Q: The target is the CheA signal transduction histidine kinase.

Target sequence: MLKDGHECATPLPEFLLEAQALLARSEDCLSHLHLIRNDEEAINCLLASLLSLAQAAARHAVSPLAEFSLHIHGVLKRTPHPLDLNDPILDALKSCLTLMAWQLELIDPRNGQLNLDDSEQVMLIEELTEQVGQNCNCTYPSCSH

Starting binder: MGVLMRRWIDHDDTRYLLILRRDGDVMTASLRREGEDEPLARTTDPFTRESARFLAVGDPEQRLYDLAVFLLERRDGDVSFDAFIARLAAAR

Predicted structure:
Amino acid sequence: MLKDGHECATPLPEFLLEAQALLARSEDCLSHLHLIRNDEEAINCLLASLLSLAQAAARHAVSPLAEFSLHIHGVLKRTPHPLDLNDPILDALKSCLTLMAWQLELIDPRNGQLNLDDSEQVMLIEELTEQVGQNCNCTYPSCSH
Amino acid sequence: MGVLMRRWIDHDDTRYLLILRRDGDVMTASLRREGEDEPLARTTDPFTRESARFLAVGDPEQRLYDLAVFLLERRDGDVSFDAFIARLAAAR
């Protein structure tokens, strides 16, 4: 019996199904936000789904996916409240989720490795960050860009 | 239009760079010789995300090498996903 009380993660096939479901949920939340701007429940759903995906990927050592999902979550979480996810921000998020779908498709199902170039991931995070920053209307000194 | 993957391929004492680029839900592949800026071959039709799954099945390093060699050998002819898949099936 190789199992003890320290199961750190589900088997890889179960992770891949979970990750696909969390991405689909994130995509659904984003689609809803295109229809009903700034729906608080959809924003909370998107944030929770991205965080859950990052945590699941980290547990399976799929570091590029974990880092990407966590970074998107962080950009949105750091945005001054109340959030205003205008169309340029939603478009930037859509681009991020589209790349994430490619990442999930290309995970090696034998060992969980994801060996993709990170240049697009970096560029998309920079674009998201820029769009979020352009929408900031904070006048207080603590809002330092 | 982003780069999904870059891979150095050594073939017949020459080094090539294989580049897989994504545009939305499609991917293209191009091959260039080390030190040259212009590709010497590229896919004529894009791969869909689902079709690109071939990279995740079996040995991905062998699949990338097979794609690079296919591009090199057919650079003046039909370089489509269907032709590549047909070649893989025939080599079985």

A: Every structure and binding outcome here is computed rather than measured.

Q: What does Thr48Val + Arg49Ala + Pro60Leu do to the binder?

A: It underperforms badly in silico, with no reliable binding mode. Arg49, in the binder's first helix, lies against target Ala101, Trp102 and Glu105, which alanine is probably too short to cover. Thr48 and Pro60 only graze the target, though their edits may also contribute.

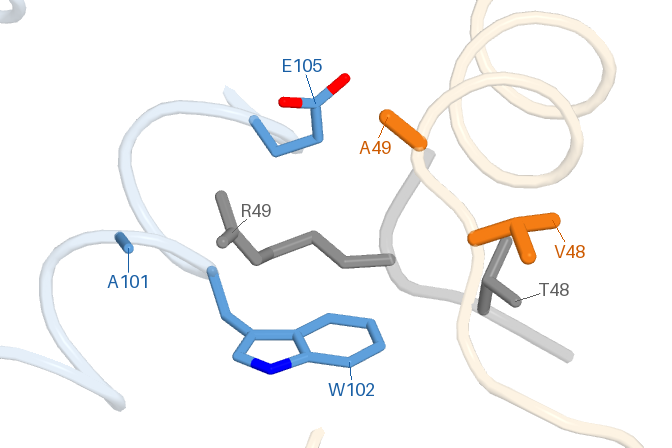
Arg49Ala and Thr48Val on the earlier pose near target Ala101, Trp102 and Glu105, with old side chains gray, new ones orange and target residues blue. These views use one predicted model apiece and draw its polar contacts as dashes; the text follows the consensus of the predictions, so the two can differ.

Q: How about Val3Pro + Thr48Ile?

A: Predicted binding is sharply reduced, and the placement becomes uncertain. Val3, in the binder's first strand, rests against target Asp117, while its neighbor Leu4 hydrogen-bonds to that residue backbone to backbone. Proline could distort this pairing, but the loop edit at 48 is not tested separately.

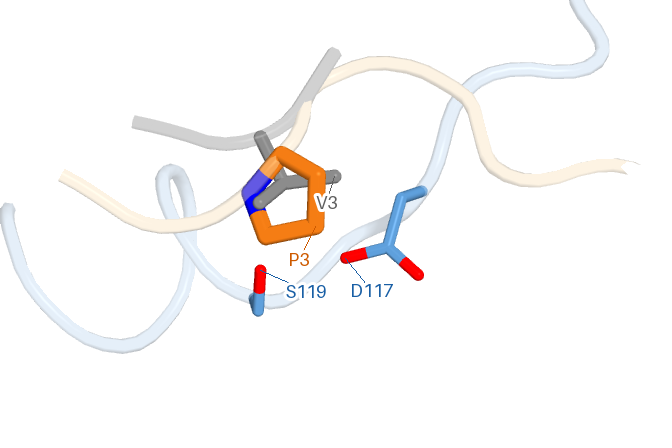
Val3Pro on the earlier pose, beside target Asp117 and Ser119.

Q: And Val3Ala alone?

A: It is expected to reduce affinity, and no dependable pose emerges. Alanine offers target Asp117 less surface and favors strands less than valine does, either of which could matter.

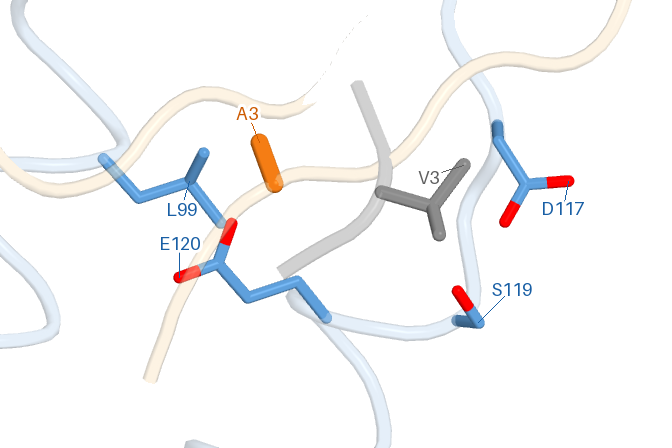
Val3Ala on the earlier pose, near target Asp117, Ser119 and Glu120.

Q: What happens with Arg22Phe + Arg53Met?

A: The variant falls far behind in silico and lacks a trustworthy pose. In the starting binder, Arg22 on the second strand lies against target Trp102 and forms a salt bridge with Glu120, while Arg53 on the first helix bridges to target Glu105. Neither uncharged replacement can pair that way.

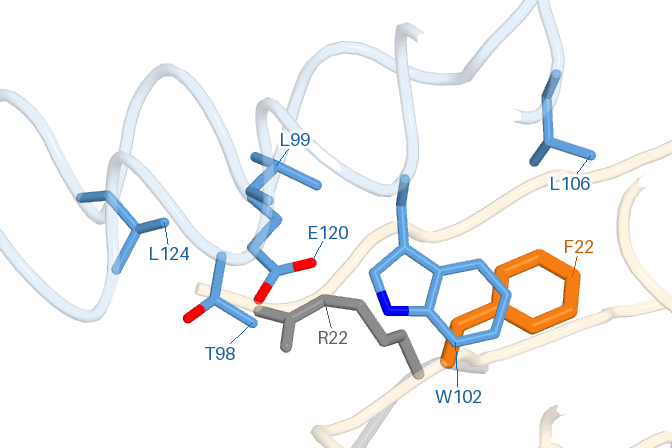
Arg22Phe on the earlier pose, among target Leu99, Trp102 and Glu120.

Q: What about Arg49Lys + Glu50Arg?

A: Predicted binding is improved, making this the best design so far. Lysine keeps arginine's contacts with target Ala101, Trp102 and Glu105. Helix position 50 only brushes Glu105 before and after, but reversing its charge may ease repulsion from that acid. Neither edit can take sole credit.

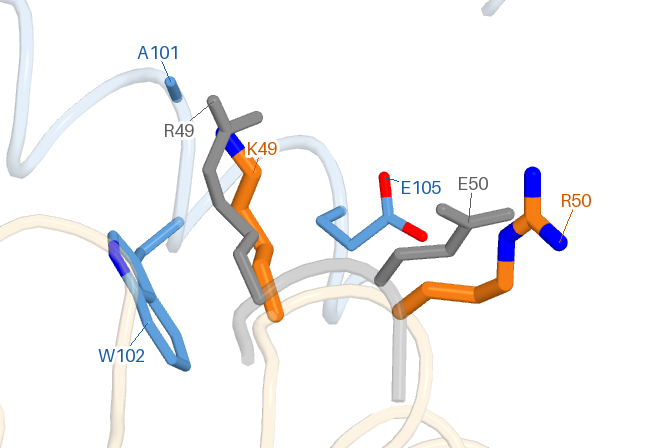
Arg49Lys and Glu50Arg near target Ala101, Trp102 and Glu105.

Q: On that design, what does Arg22Trp + Lys49Ser + Ala52Pro give?

A: A large loss of affinity is expected. The binder's Trp22 reaches target Thr98, Leu99, Trp102 and Leu124, and trades the Glu120 salt bridge for a hydrogen bond. But Ser49 gives up target Ala101 and Glu105, and the helix loses its Arg53 salt bridge and Ala56 contact with target Leu106. Proline may be disturbing that helix.

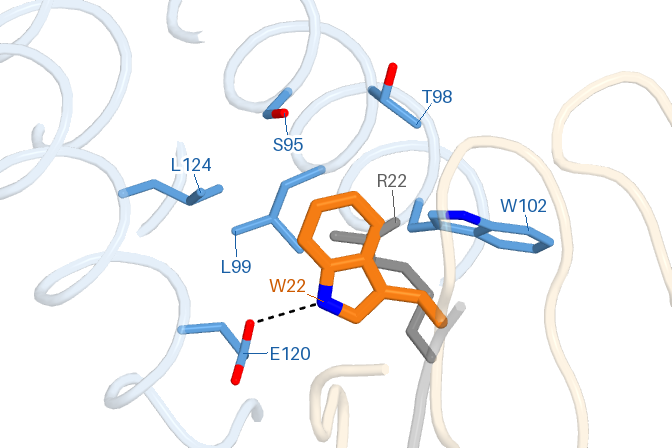
Arg22Trp among target Thr98, Leu99, Trp102, Glu120 and Leu124.

Q: How does Asp25Glu + Val57Ala fare?

A: It underperforms the best design so far in silico. Binder loop residue 25 skims target Thr98 and Trp102 either way. Shortening Val57 in the first helix removes its contact with target Pro109, the likelier cause.

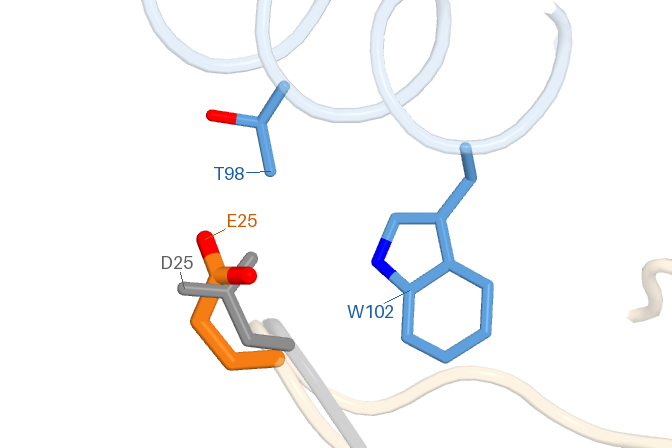
Asp25Glu beside target Thr98 and Trp102.

Q: What does Phe47Met do?

A: It is expected to enhance affinity and is carried forward. Either loop residue hardly reaches target Trp102, so the benefit seems indirect. The binder's Leu4 gains contact with target Leu106 and Leu116, and Val57 with Leu106, while Arg53 loses its salt bridge and Ala56 its hold on Leu106. Flexible methionine may let the binder settle differently against these leucines.

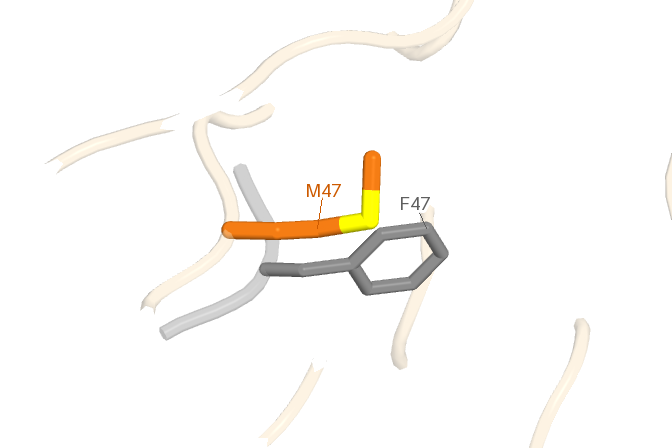
Phe47Met, with no target residue close enough to be drawn.

Q: And Gly2Asn + Asp25Glu + Lys49Gln?

A: Predicted binding drops steeply, with no clear docking position. Binder residues 2 and 25 are peripheral, whereas Lys49 lies against target Trp102 and Glu105. Losing its positive charge beside that glutamate is a plausible, unisolated cause.

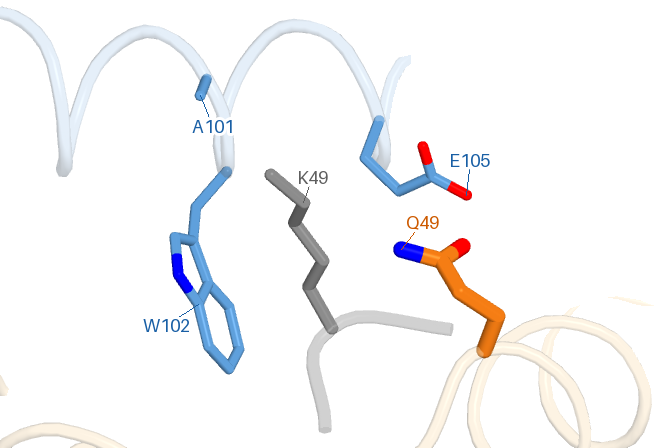
Lys49Gln on the earlier pose, near target Ala101, Trp102 and Glu105.

Q: What about Arg53Asn?

A: It underperforms by a wide margin in silico. Arg53 lies along target Glu105 and hydrogen-bonds to its backbone. With asparagine, the binder shifts, leaving residue 53 only loosely near target Leu116 and Asp117. Val3 loses target Asp117, and Val57 loses Leu106 and Asp108. Arginine's reach appears to help fix the pose.

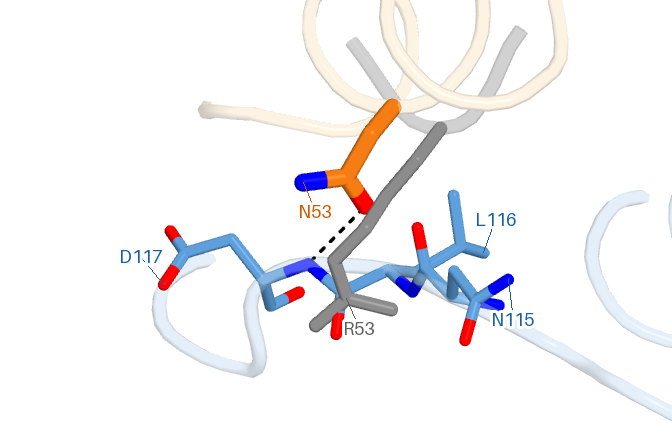
Arg53Asn near target Asn115, Leu116 and Asp117, with the old binder laid onto the new pose.

Q: How does Val3Lys + Val57Asn do?

A: Affinity is expected to fall sharply, and the pose is unresolved. Val3 meets target Asp117, and Val57 meets target Leu106 and Asp108. Lysine might seem a natural partner for aspartate, but both edits replace compact, nonpolar side chains that probably fit better.

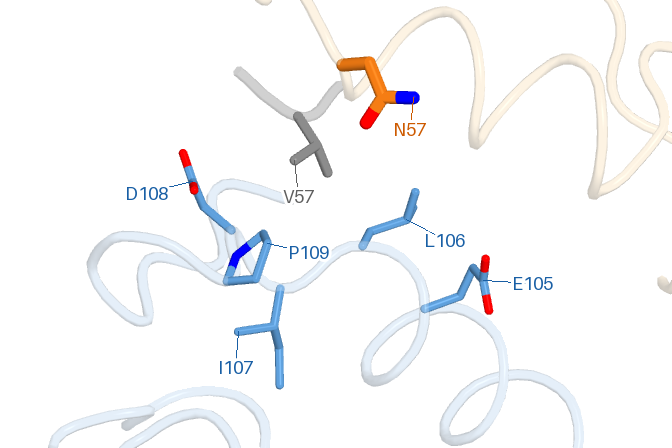
Val57Asn on the earlier pose, near target Leu106, Asp108 and Pro109.

Q: And Leu4Tyr?

A: Predicted binding is greatly reduced, leaving no convincing complex. The binder's Leu4 nestles among target Trp102, Leu106 and Leu116 while its backbone pairs with Asp117. Tyrosine's larger ring and polar hydroxyl probably do not fit that hydrophobic space.

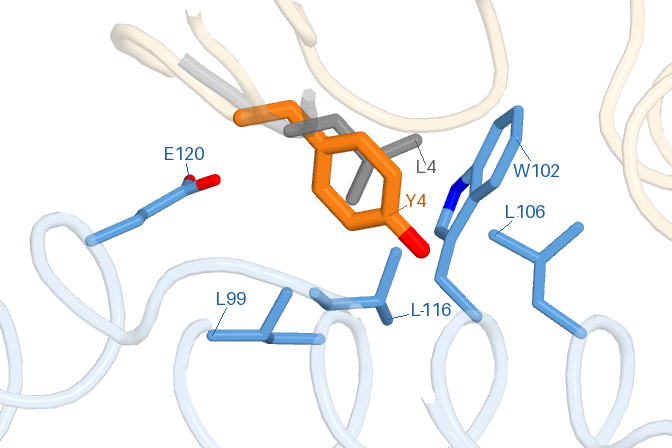
Leu4Tyr among target Trp102, Leu106 and Leu116.

Q: What comes of Gly24Tyr?

A: This variant strongly underperforms in silico, although the loop's backbone hydrogen bond to target Trp102 survives. The binder's Arg7 gains a hydrogen bond to the target Asn115 backbone and Ala56 regains Leu106, but Val57 loses target Leu106 and Asp108. The loop may need glycine's conformational freedom, since the local contacts do not explain the loss.

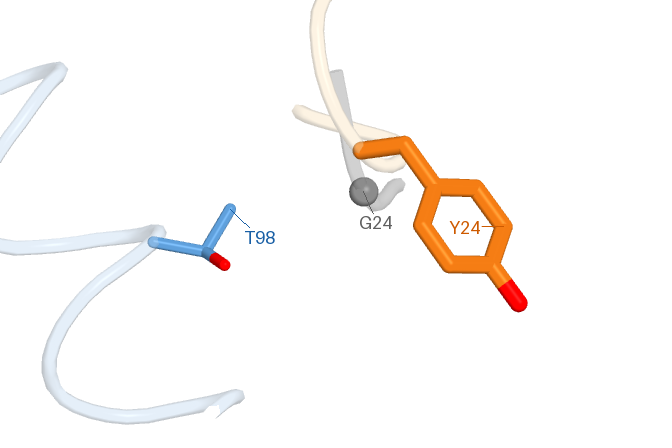
Gly24Tyr beside target Thr98.

Q: What about Lys49Arg + Ala56Ile + Gly58Glu?

A: It outperforms in silico and becomes the best design so far. Arg49 adds target Ala101 to its Trp102 and Glu105 contacts. Where Ala56 only grazes target Leu106, isoleucine reaches both Leu106 and Leu116, a good hydrophobic match. Glu58 makes no lasting contact. The binder's Val57 gains a backbone hydrogen bond to target Arg110, while Leu4 loses both leucines and Met5 loses Leu116. The gain belongs to the edits jointly.

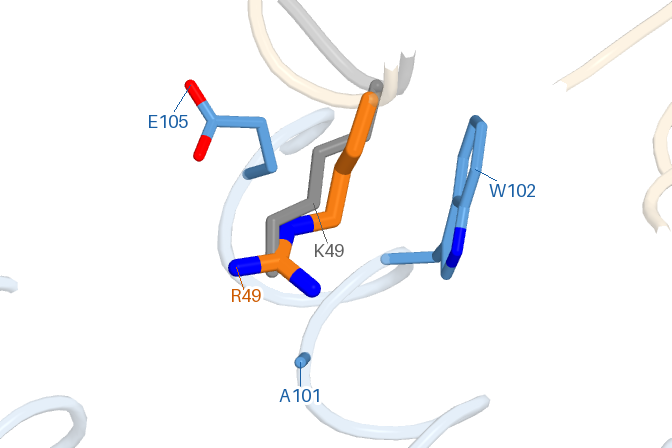
Lys49Arg against target Ala101, Trp102 and Glu105.

Q: From there, what does Arg49Phe do?

A: It is expected to reduce affinity severely, and the binder has no well-defined placement. Arginine offers a long, flexible chain to target Ala101 and Trp102 and a positive charge near Glu105. A rigid, neutral ring apparently cannot serve both roles.

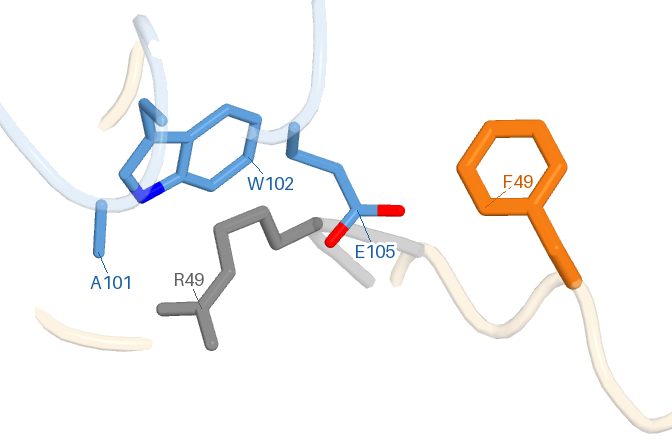
Arg49Phe on the earlier pose, near target Ala101, Trp102 and Glu105.

Q: And Met1Tyr + Arg53Tyr?

A: Predicted binding is much reduced. Tyr1, at the binder's tip, merely skirts target Glu120 and Met123. Tyr53 meets target Pro109, abandoning arginine's contact and hydrogen bond with Glu105. That loss probably outweighs a new contact between the binder's Arg22 and target Leu99.

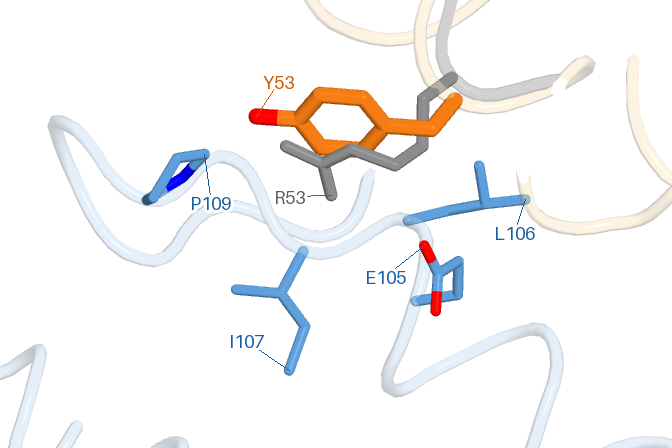
Arg53Tyr near target Glu105, Leu106 and Pro109.

Q: How does Arg22Asp + Gly24Asn + Arg50Lys compare?

A: It trails far behind in silico. Asp22 touches and hydrogen-bonds to target Trp102, but the Glu120 salt bridge is gone, and like charges may now repel. Asn24 loses the backbone bond to Trp102, and Lys50 loses a faint contact with target Glu105. The binder's Met5 gains target Asn115, while Val3 leaves Asp117.

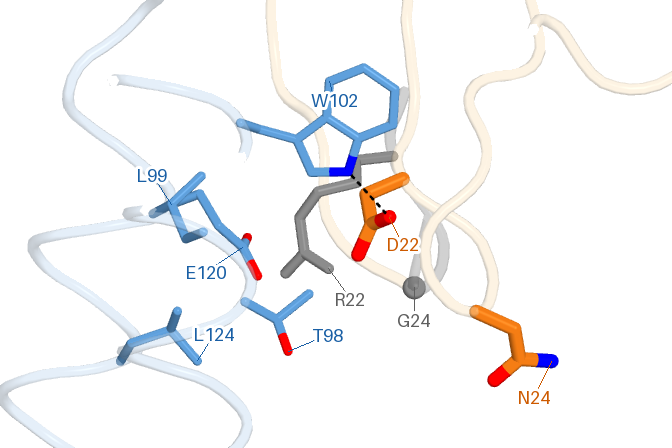
Arg22Asp and Gly24Asn near target Thr98, Trp102 and Glu120.

Q: What about Arg22His + Met27Ile + Arg53Tyr?

A: A steep drop in affinity is predicted. His22 and Ile27, on neighboring binder strands, both keep contact with target Trp102, but histidine makes a hydrogen bond to Glu120 in place of the salt bridge. Tyr53 again trades target Glu105 for Pro109, and Arg49 loses target Ala101. Covering the tryptophan seems insufficient without the arginines.

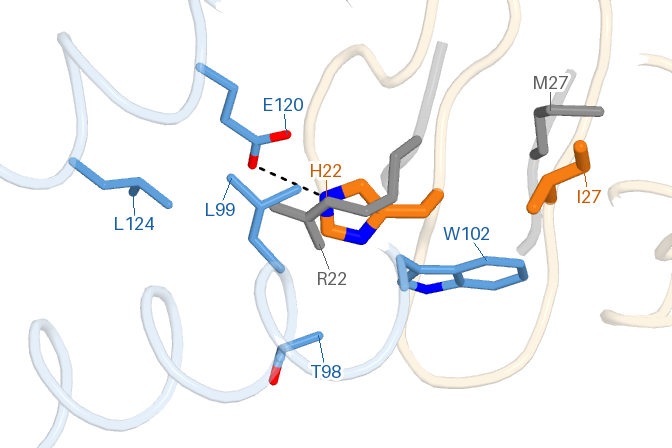
Arg22His and Met27Ile near target Leu99, Trp102 and Glu120.

Q: And Val3Arg?

A: It underperforms heavily in silico. Despite its charge, arginine makes no stable target contact, and valine's contact with Asp117 is lost. The binder's Arg53 regains a salt bridge to target Glu105, which apparently does not compensate.

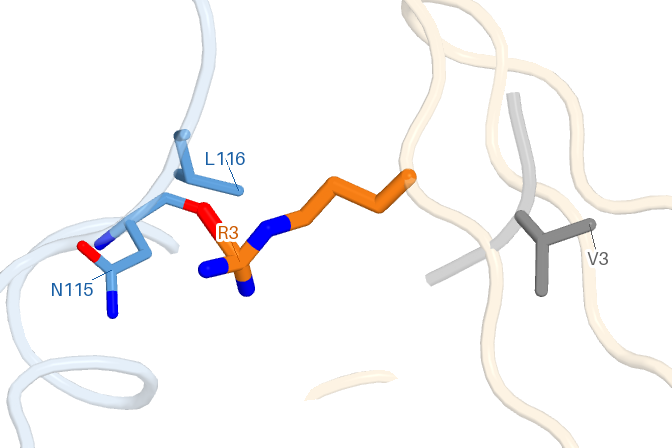
Val3Arg near target Asn115 and Leu116, with the old binder laid onto the new pose.

Q: Which design is best overall?

A: The one reached with Lys49Arg + Ala56Ile + Gly58Glu. Its net edits are Phe47Met + Glu50Arg + Ala56Ile + Gly58Glu, and it far outperforms the start in silico, with a confidently predicted interface.

Final binder: MGVLMRRWIDHDDTRYLLILRRDGDVMTASLRREGEDEPLARTTDPMTRRSARFLIVEDPEQRLYDLAVFLLERRDGDVSFDAFIARLAAAR

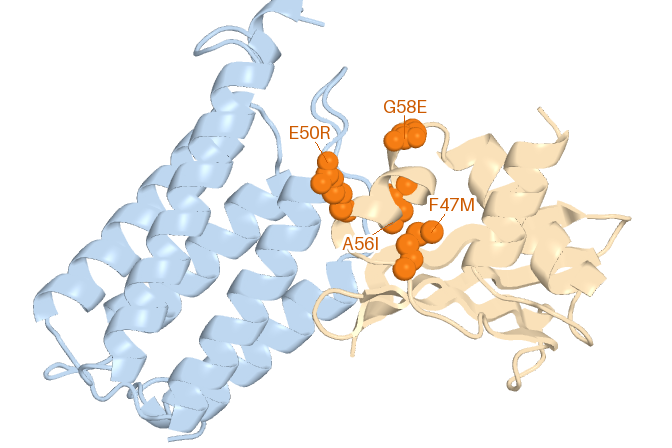
The whole final complex, with the target pale blue, the binder pale orange and side chains that differ from the start as orange spheres.

Q: What does this target want from a binder?

A: The predictions favor surrounding target Trp102 with the binder's Leu4, Arg22, Met27, Arg49 and Ala52, with Gly24 supplying a backbone hydrogen bond. They favor long, positive side chains near the target's glutamates: Arg22 for Glu120, and Arg53 plus arginine or lysine at 49 for Glu105.

At target Asp117, they favor the binder's compact Val3, Leu4's backbone pairing and a salt bridge from Arg6. Branched hydrophobic residues suit the end of the first helix, with Ile56 against target Leu106 and Leu116, and Val57 against Leu106 and Asp108. Methionine is preferred to phenylalanine at binder position 47, probably indirectly.

The predictions disfavor aromatic rings at binder positions 4, 24 and 49, shortening Arg53, and shrinking Val3 or giving it a positive charge. Replacing Arg22 or Val57, or putting proline in the first strand or helix, also looks unfavorable, though those edits only appear in combinations.